Student: The target is a peptide-binding protein from Bacteroidota, possibly just one domain of it.

Target sequence: MSLLEKYKALTDAATAAGITDLAVREQEGILYVDGTAADGATKDHLWETYNLIDPNFASADLVLNVNVAANAAVTHAKVITQSSNLNIRKGPGTDQPVVGKAAHGEIITLVNRSNGLWWLVRTADGEEGYCYAQYLEPQP

Starting minibinder: PLTPKEQRRMILLFARGTDEFILAFLRENADKFSDSQLELLTELRRRRKIKPDTEVGKKINAIHEAKHPGAPPQ

Here is the predicted structure of the unmutated complex.
């Protein structure tokens, strides 16, 4: 059974969900699925579908590279640093100046997560900027 | 970047491996991660529910920090 056949339910789900710029290719025993989801819930649904087909990703034969569109609905994230504050920067990069901080354990507004490594956030006191996404945990 | 075989092994280790084997893999390959592979690493951390105060969690943070050295808090 080809990887396209194995993952048909996933690629059908991506099409049905309106994933834009959807690109599917098979190379060297790996299926690559790229695209843009309208919101975080849609991206999460694709990951859930992937997990149903390949529980706990045990076969390691798919790369799911679906990013959330810049106009996605506002959600929340928790700051999951070990104990420290998290820098909020003017732009998406470590070369960008720090403009604020979010506290350890704080729940902040997720404004935009189209950049996979740097998410645009807003704190309750109005500080807005980019945080490194590794230290954020999306809240349902 | 990680090769496709290395990436598959990482996914398998996070799904089925022990923290010891995950740590060994991360230490051996710490300087090889592309930005897209860092995103995958974060997703694997989230799926395995690895907490930041664990040895694996600390190593994952260190790999991100090495590639993006102003990203971490202090």
């Amino acid at each position: 059974m080809s990887l396209l056949e194995k993952y048909k339910a996933l690629t059908d789900a991506a099409t049905a969900a309106g994933i834009t710029d959807l690109a599917v290719r098979e190379q060297e025993g790996i299926l690559y699925v790229d695209g843009t989801a309208a919101d975080g819930a849609t991206k999460d649904h694709l990951w859930e579908t992937y997990n149903l087909i390949d529980p706990n990703f045990a076969s390691a034969d798919l790369v799911l590279n679906v990013n959330v569109a810049a106009n996605a609905a506002v959600t929340h994230a928790k700051v999951i640093t070990q104990s420290s504050n998290l820098n909020i920067r003017k732009g998406p990069g470590t070369d960008q100046p720090v403009v604020g901080k979010a506290a350890h354990g704080e729940i902040i507004t997720l404004v935009n997560r189209s950049n996979g490594l740097w998410w645009l956030v807003r704190t309750a006191d109005g500080e807005e900027g980019y945080c490194y996404a590794q230290y954020l945990e999306p809240q349902p | 970047p990680l090769t496709p075989k290395e990436q598959r092994r990482m996914i398998l280790l996070f799904a089925r491996g022990t923290d010891e084997f995950i740590l060994a893999f991360l230490r051996e390959n710490a300087d090889k991660f592309s930005d897209s592979q860092l995103e995958l690493l974060t997703e694997l951390r989230r799926r395995r529910k690895i907490k930041p105060d664990t040895e694996v969690g600390k190593k994952i943070n260190a790999i991100h920090e090495a590639k993006h050295p102003g990203a971490p808090p202090q």

All structures and binding outcomes here are computed predictions, and none has been measured.

The first round changes the binder's proline 73 to alanine. This loop proline rests against the target's Thr81, Asn85, Leu86 and Tyr135. Is the interaction likely to be reinforced?

Tutor: Yes, likely reinforced, and this becomes the current lead. Ala73 only grazes the target's Ser84, Asn85 and Asn87, but the binder's Pro72 gains a backbone-to-backbone hydrogen bond with Asn87. Removing a rigid ring may let the loop settle, outweighing lost contacts such as the binder's Glu65 bond to Tyr135.

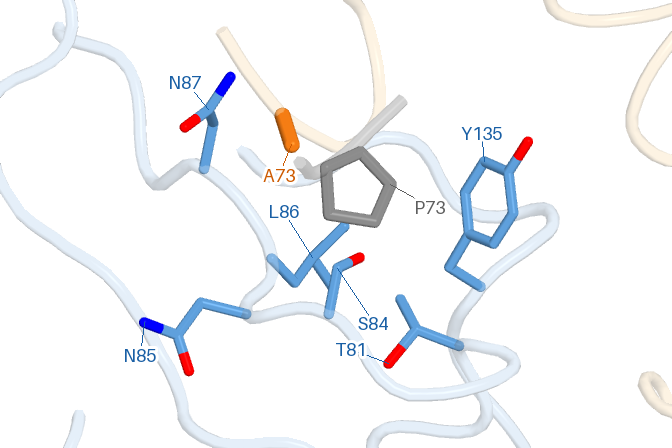
Proline 73 to alanine near the target's Thr81, Asn85, Asn87 and Tyr135, with the old side chain gray, the new one orange and target residues blue. Each close-up shows one of several predicted models, with close polar atoms joined by dashes; the text goes by what most predictions agree on, which may be fewer bonds.

Student: In the binder's third helix, Asp35 touches the target's Leu117. Is predicted binding lower or higher after changing aspartate 35 to isoleucine?

Tutor: Much lower, with no reliable pose. A hydrophobic side chain beside leucine sounds suitable, and the contacts don't explain the loss.

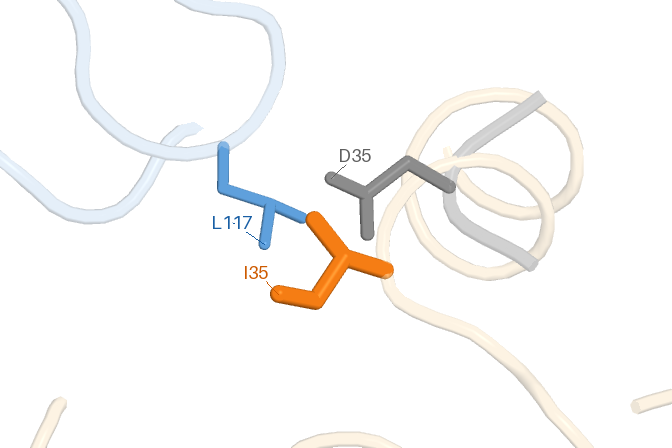
Aspartate 35 to isoleucine beside the target's Leu117.

Student: Arg47, in that helix, brushes the target's Trp47 and Glu48. Does changing arginine 47 to lysine weaken or strengthen modelled binding?

Tutor: It weakens it. Lys47 has no consistent target contact, and the binder's Pro52 and His68 lose their packing on Gln82 and Leu117. Keeping the positive charge is apparently not enough.

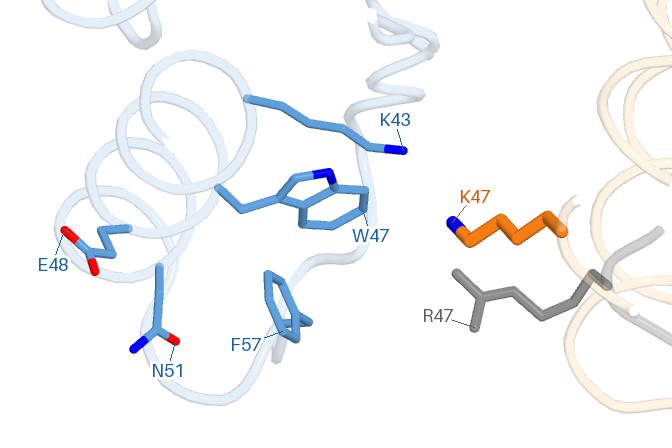
Arginine 47 to lysine near the target's Trp47 and Glu48.

Student: The binder's neighboring Arg46 forms a salt bridge with the target's Glu137, hydrogen-bonds to the backbone of Ala133 and Leu136, and packs against Trp119 and Pro138, though it lies near positive Arg113. Is changing arginine 46 to asparagine likely to reinforce the interaction?

Tutor: No, it is likely undermined severely. Asn46 keeps only the Pro138 contact, and the binder's Arg45 loses its bonds to Gln134 and Glu137, despite new backbone bonds forming. Asparagine probably lacks the reach and charge to hold this network together.

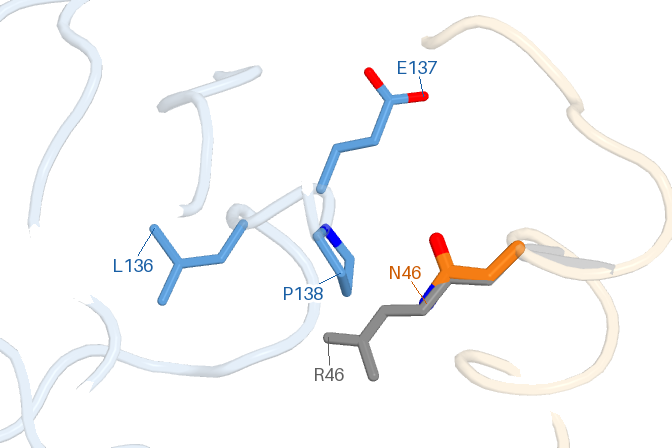
Arginine 46 to asparagine by the target's Leu136, Glu137 and Pro138, with the old binder laid onto the new pose.

Student: The binder's loop residue Pro69 just skims the target's Thr94. Is expected binding lower or higher after changing proline 69 to serine?

Tutor: Far lower, and the binder cannot be placed with confidence. So light a contact hardly explains that, but the ring may hold the loop in a useful shape.

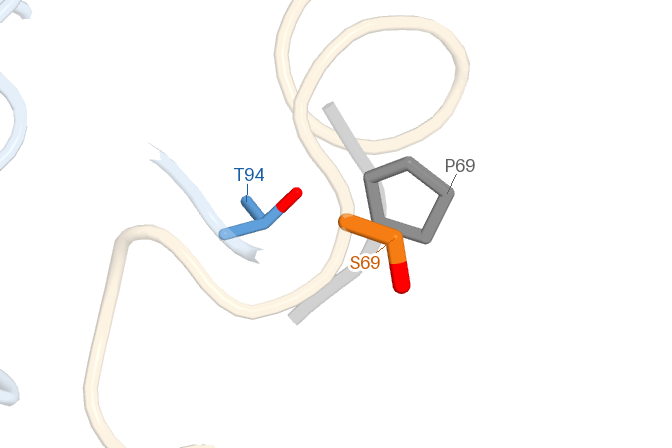
Proline 69 to serine near the target's Thr94, with the variant laid onto the earlier pose.

Student: Thr18, in another binder loop, makes no lasting target contact. Does changing threonine 18 to serine weaken or strengthen predicted binding?

Tutor: It strengthens it, so the current lead now carries Ser18 along with Ala73. Serine makes no lasting contact either, leaving the gain unexplained at the interface.

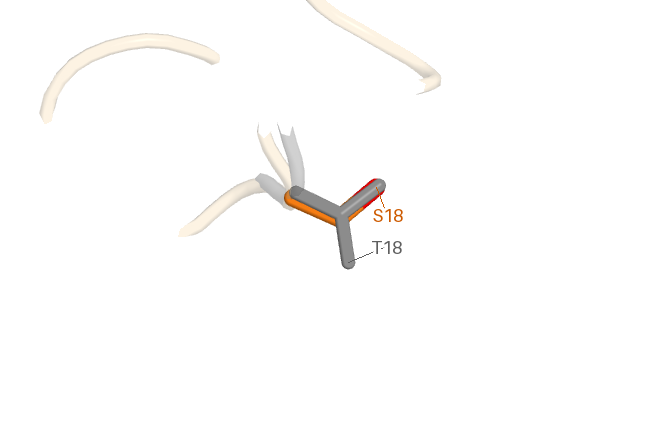
Threonine 18 to serine, with the old binder laid onto the new pose and no target residue close enough to draw.

Student: Arg8, in the binder's first helix, lies against the target's Ile30, Ala60 and Val63 and hydrogen-bonds to the Ala60 backbone. Is changing arginine 8 to glutamate likely to reinforce the interaction?

Tutor: No, it is likely left as is, and the current lead stands. Glu8 retains only the packing on Ala60, while the binder's Ile11 and Lys58 pick up the target's Phe57 and Gln82. Those gains may compensate, or the arginine may contribute little.

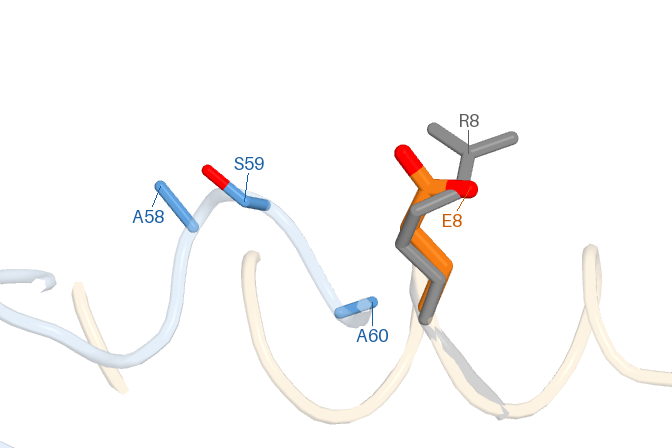
Arginine 8 to glutamate near the target's Ala58, Ser59 and Ala60, with the old binder laid onto the new pose.

Student: In the current lead, the binder's Arg47 sits near the target's Lys43, a like charge. Is modelled binding lower or higher after changing arginine 47 to threonine?

Tutor: Neither; it is essentially the same, so arginine stays. Thr47 lightly touches the target's Asn51. Relief from repulsion may offset the loss of the long side chain, a relief lysine could not offer, though lysine was tried on an earlier lead.

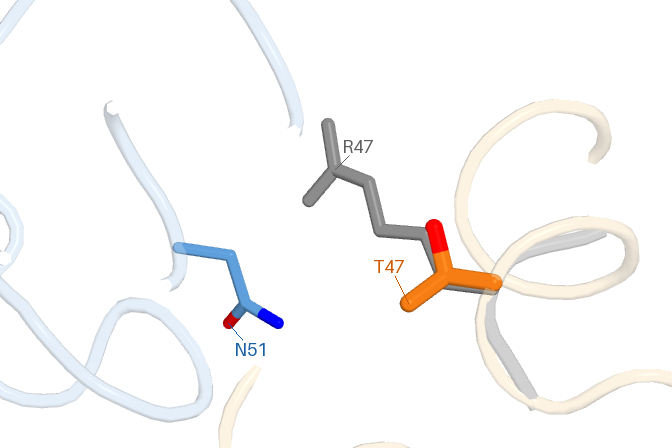
Arginine 47 to threonine near the target's Asn51, with the old binder laid onto the new pose.

Student: Ala71, in the binder's tail loop, nestles against the target's Tyr132. Does changing alanine 71 to arginine weaken or strengthen predicted binding?

Tutor: It weakens it greatly. Arg71 reaches the target's Thr81 and hydrogen-bonds with Asn87 and Tyr135, but the binder's Gly70 loses its backbone bonds to Asn87 and Arg89, and Pro72 comes off Tyr135. The long side chain seems to displace the loop.

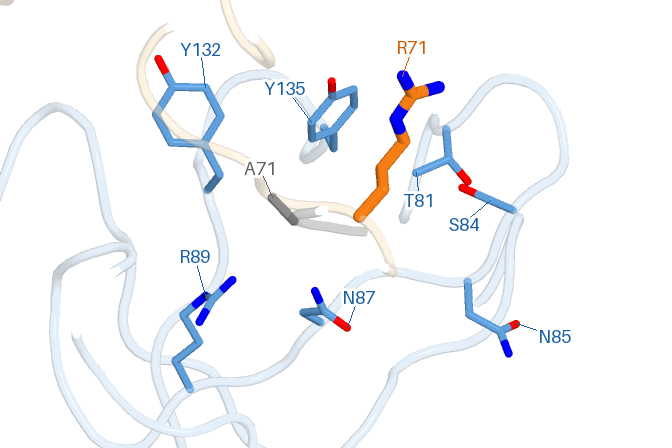
Alanine 71 to arginine among the target's Thr81, Asn87, Arg89, Tyr132 and Tyr135.

Student: Asn61, in the binder's fourth helix, hydrogen-bonds to the target's Gln134 and leans on Tyr135. Is changing asparagine 61 to methionine likely to reinforce the interaction?

Tutor: No, it is likely undermined. Met61 packs against the target's Ile80 and Tyr135 but gives up the Gln134 bond, and the binder's Arg8 and Glu39 also lose contacts. The polar amide probably matters more than added hydrophobic surface.

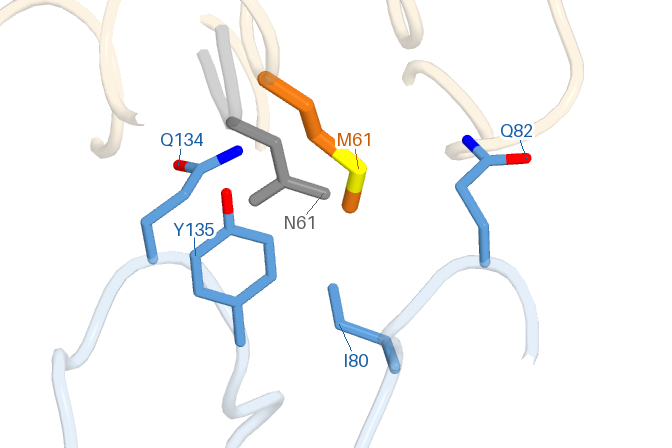
Asparagine 61 to methionine near the target's Ile80, Gln134 and Tyr135.

Student: The binder's loop residue Pro52 brushes the target's Ile80, Thr81 and Gln82. Is computed binding lower or higher after changing proline 52 to valine?

Tutor: Much lower. Val52 still grazes Ile80 and Gln82, and the binder's Ala71 gains the target's Trp118, so contacts say little. Proline's backbone constraint may be what counts.

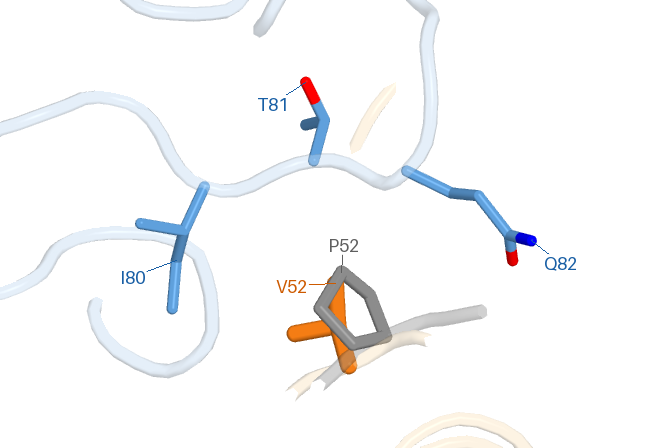
Proline 52 to valine beside the target's Ile80, Thr81 and Gln82.

Student: Next door, the binder's Asp53 has no persistent target contact. Does changing aspartate 53 to glutamate weaken or strengthen expected binding?

Tutor: Neither; it's steady, and the change is not kept. Glu53 just reaches the target's Gln82, apparently too lightly to matter.

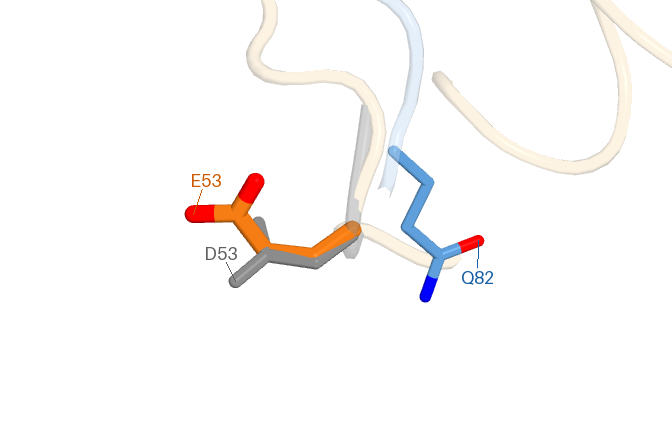
Aspartate 53 to glutamate near the target's Gln82, with the old binder laid onto the new pose.

Student: The binder's Ala71 still rests on the target's Tyr132. Is changing alanine 71 to tryptophan likely to reinforce the interaction?

Tutor: No, it is likely undermined heavily, and no dependable pose emerges. Aromatic rings can stack, but together with the arginine result this suggests that the position has little room.

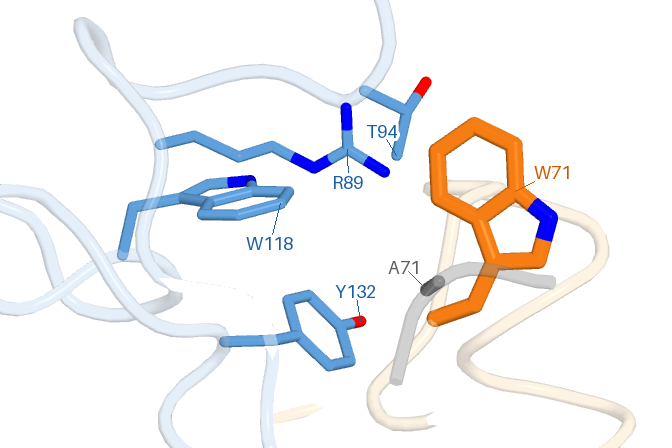
Alanine 71 to tryptophan near the target's Arg89, Trp118 and Tyr132.

Student: The binder's terminal Gln74 skims the target's Asn87 and Val98. Is predicted binding lower or higher after changing glutamine 74 to histidine?

Tutor: Neither; it is about the same, so glutamine remains. His74 holds no regular contact, though the binder's Ala71 gains a backbone bond with Asn87. The terminal side chain seems to matter little.

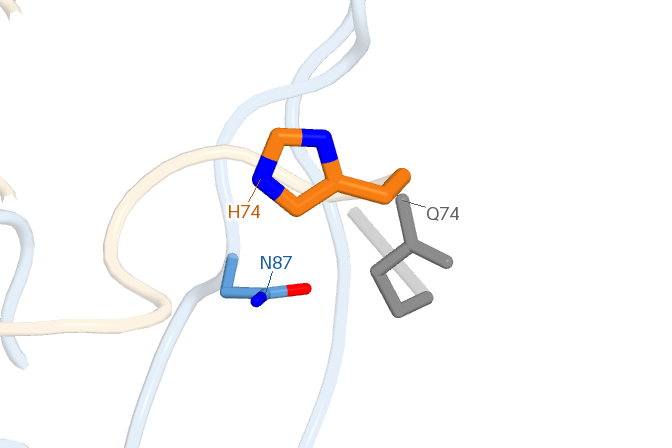
Glutamine 74 to histidine near the target's Asn87.

Student: The binder's Pro72 packs against the target's Tyr135 and bonds backbone to backbone with Asn87. Does changing proline 72 to glycine weaken or strengthen modelled binding?

Tutor: It strengthens it, and Gly72 joins the current lead. The Tyr135 packing goes, but the backbone adds further hydrogen bonding to Asn87, and the binder's Glu65 regains its bond to Tyr135. Glycine is flexible and has the backbone NH that proline lacks, which may improve the fit against Asn87.

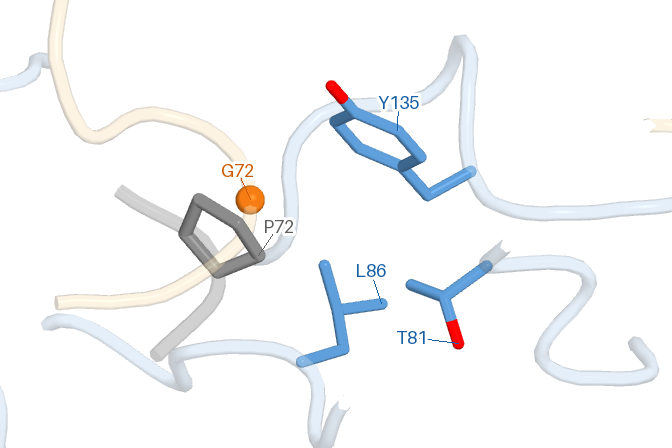
Proline 72 to glycine near the target's Thr81, Leu86 and Tyr135.

Student: Glu65, in the binder's fourth helix, now hydrogen-bonds to the target's Tyr135. Is changing glutamate 65 to tyrosine likely to reinforce the interaction?

Tutor: No, it is likely undermined badly. Tyr65 finds no stable partner, the binder's Asn61 comes off Tyr135, and its Pro52 leaves Thr81 and Gln82, although Ile11 gains the target's Trp47. The first round improved while losing the same hydrogen bond, so the ring's bulk may be the larger problem.

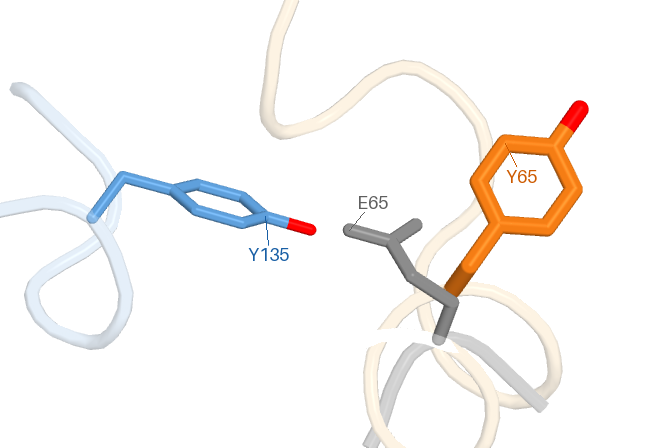
Glutamate 65 to tyrosine beside the target's Tyr135.

Student: Which design comes out best overall?

Tutor: The one combining proline 73 to alanine, threonine 18 to serine and proline 72 to glycine. It is predicted to bind far better than the start, with a confidently modelled interface.

Final sequence: PLTPKEQRRMILLFARGSDEFILAFLRENADKFSDSQLELLTELRRRRKIKPDTEVGKKINAIHEAKHPGAGAQ

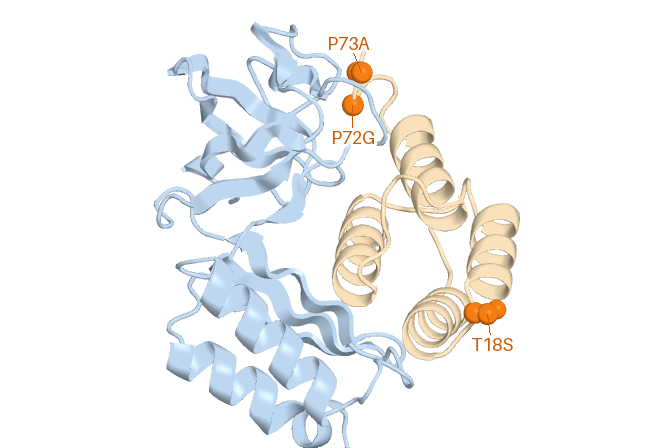
The final complex, with the target pale blue, the binder pale orange and side chains that differ from the start as orange spheres.

Student: What does this target want from a binder?

Tutor: The predictions favor a polar network around the target's stretch from Tyr132 to Pro138. The binder's Arg46 reaches the backbone of Ala133 and Leu136, Arg45 pairs with Glu137, and Asn61 and Glu65 hydrogen-bond to Gln134 and Tyr135. Thr42 and His64 also bond to Gln134, though they and Arg45 are never varied.

They also favor small residues in the binder's tail: Gly70 and Gly72 offering their backbone to the target's Asn87, Ala71 fitting against Trp118 and Tyr132, and alanine at 73. Prolines need judging individually, since those at 52 and 69 appear worth keeping while those at 72 and 73 are better replaced. Asp35 and Ser18 are preferred for reasons the contacts leave open, and positions 8, 53 and 74 tolerate the changes tried.

The things to avoid, by these predictions, are bulk at binder positions 65 and 71, a short neutral side chain at 46, lysine at 47, and hydrophobic replacements for the polar residues at 35 and 61.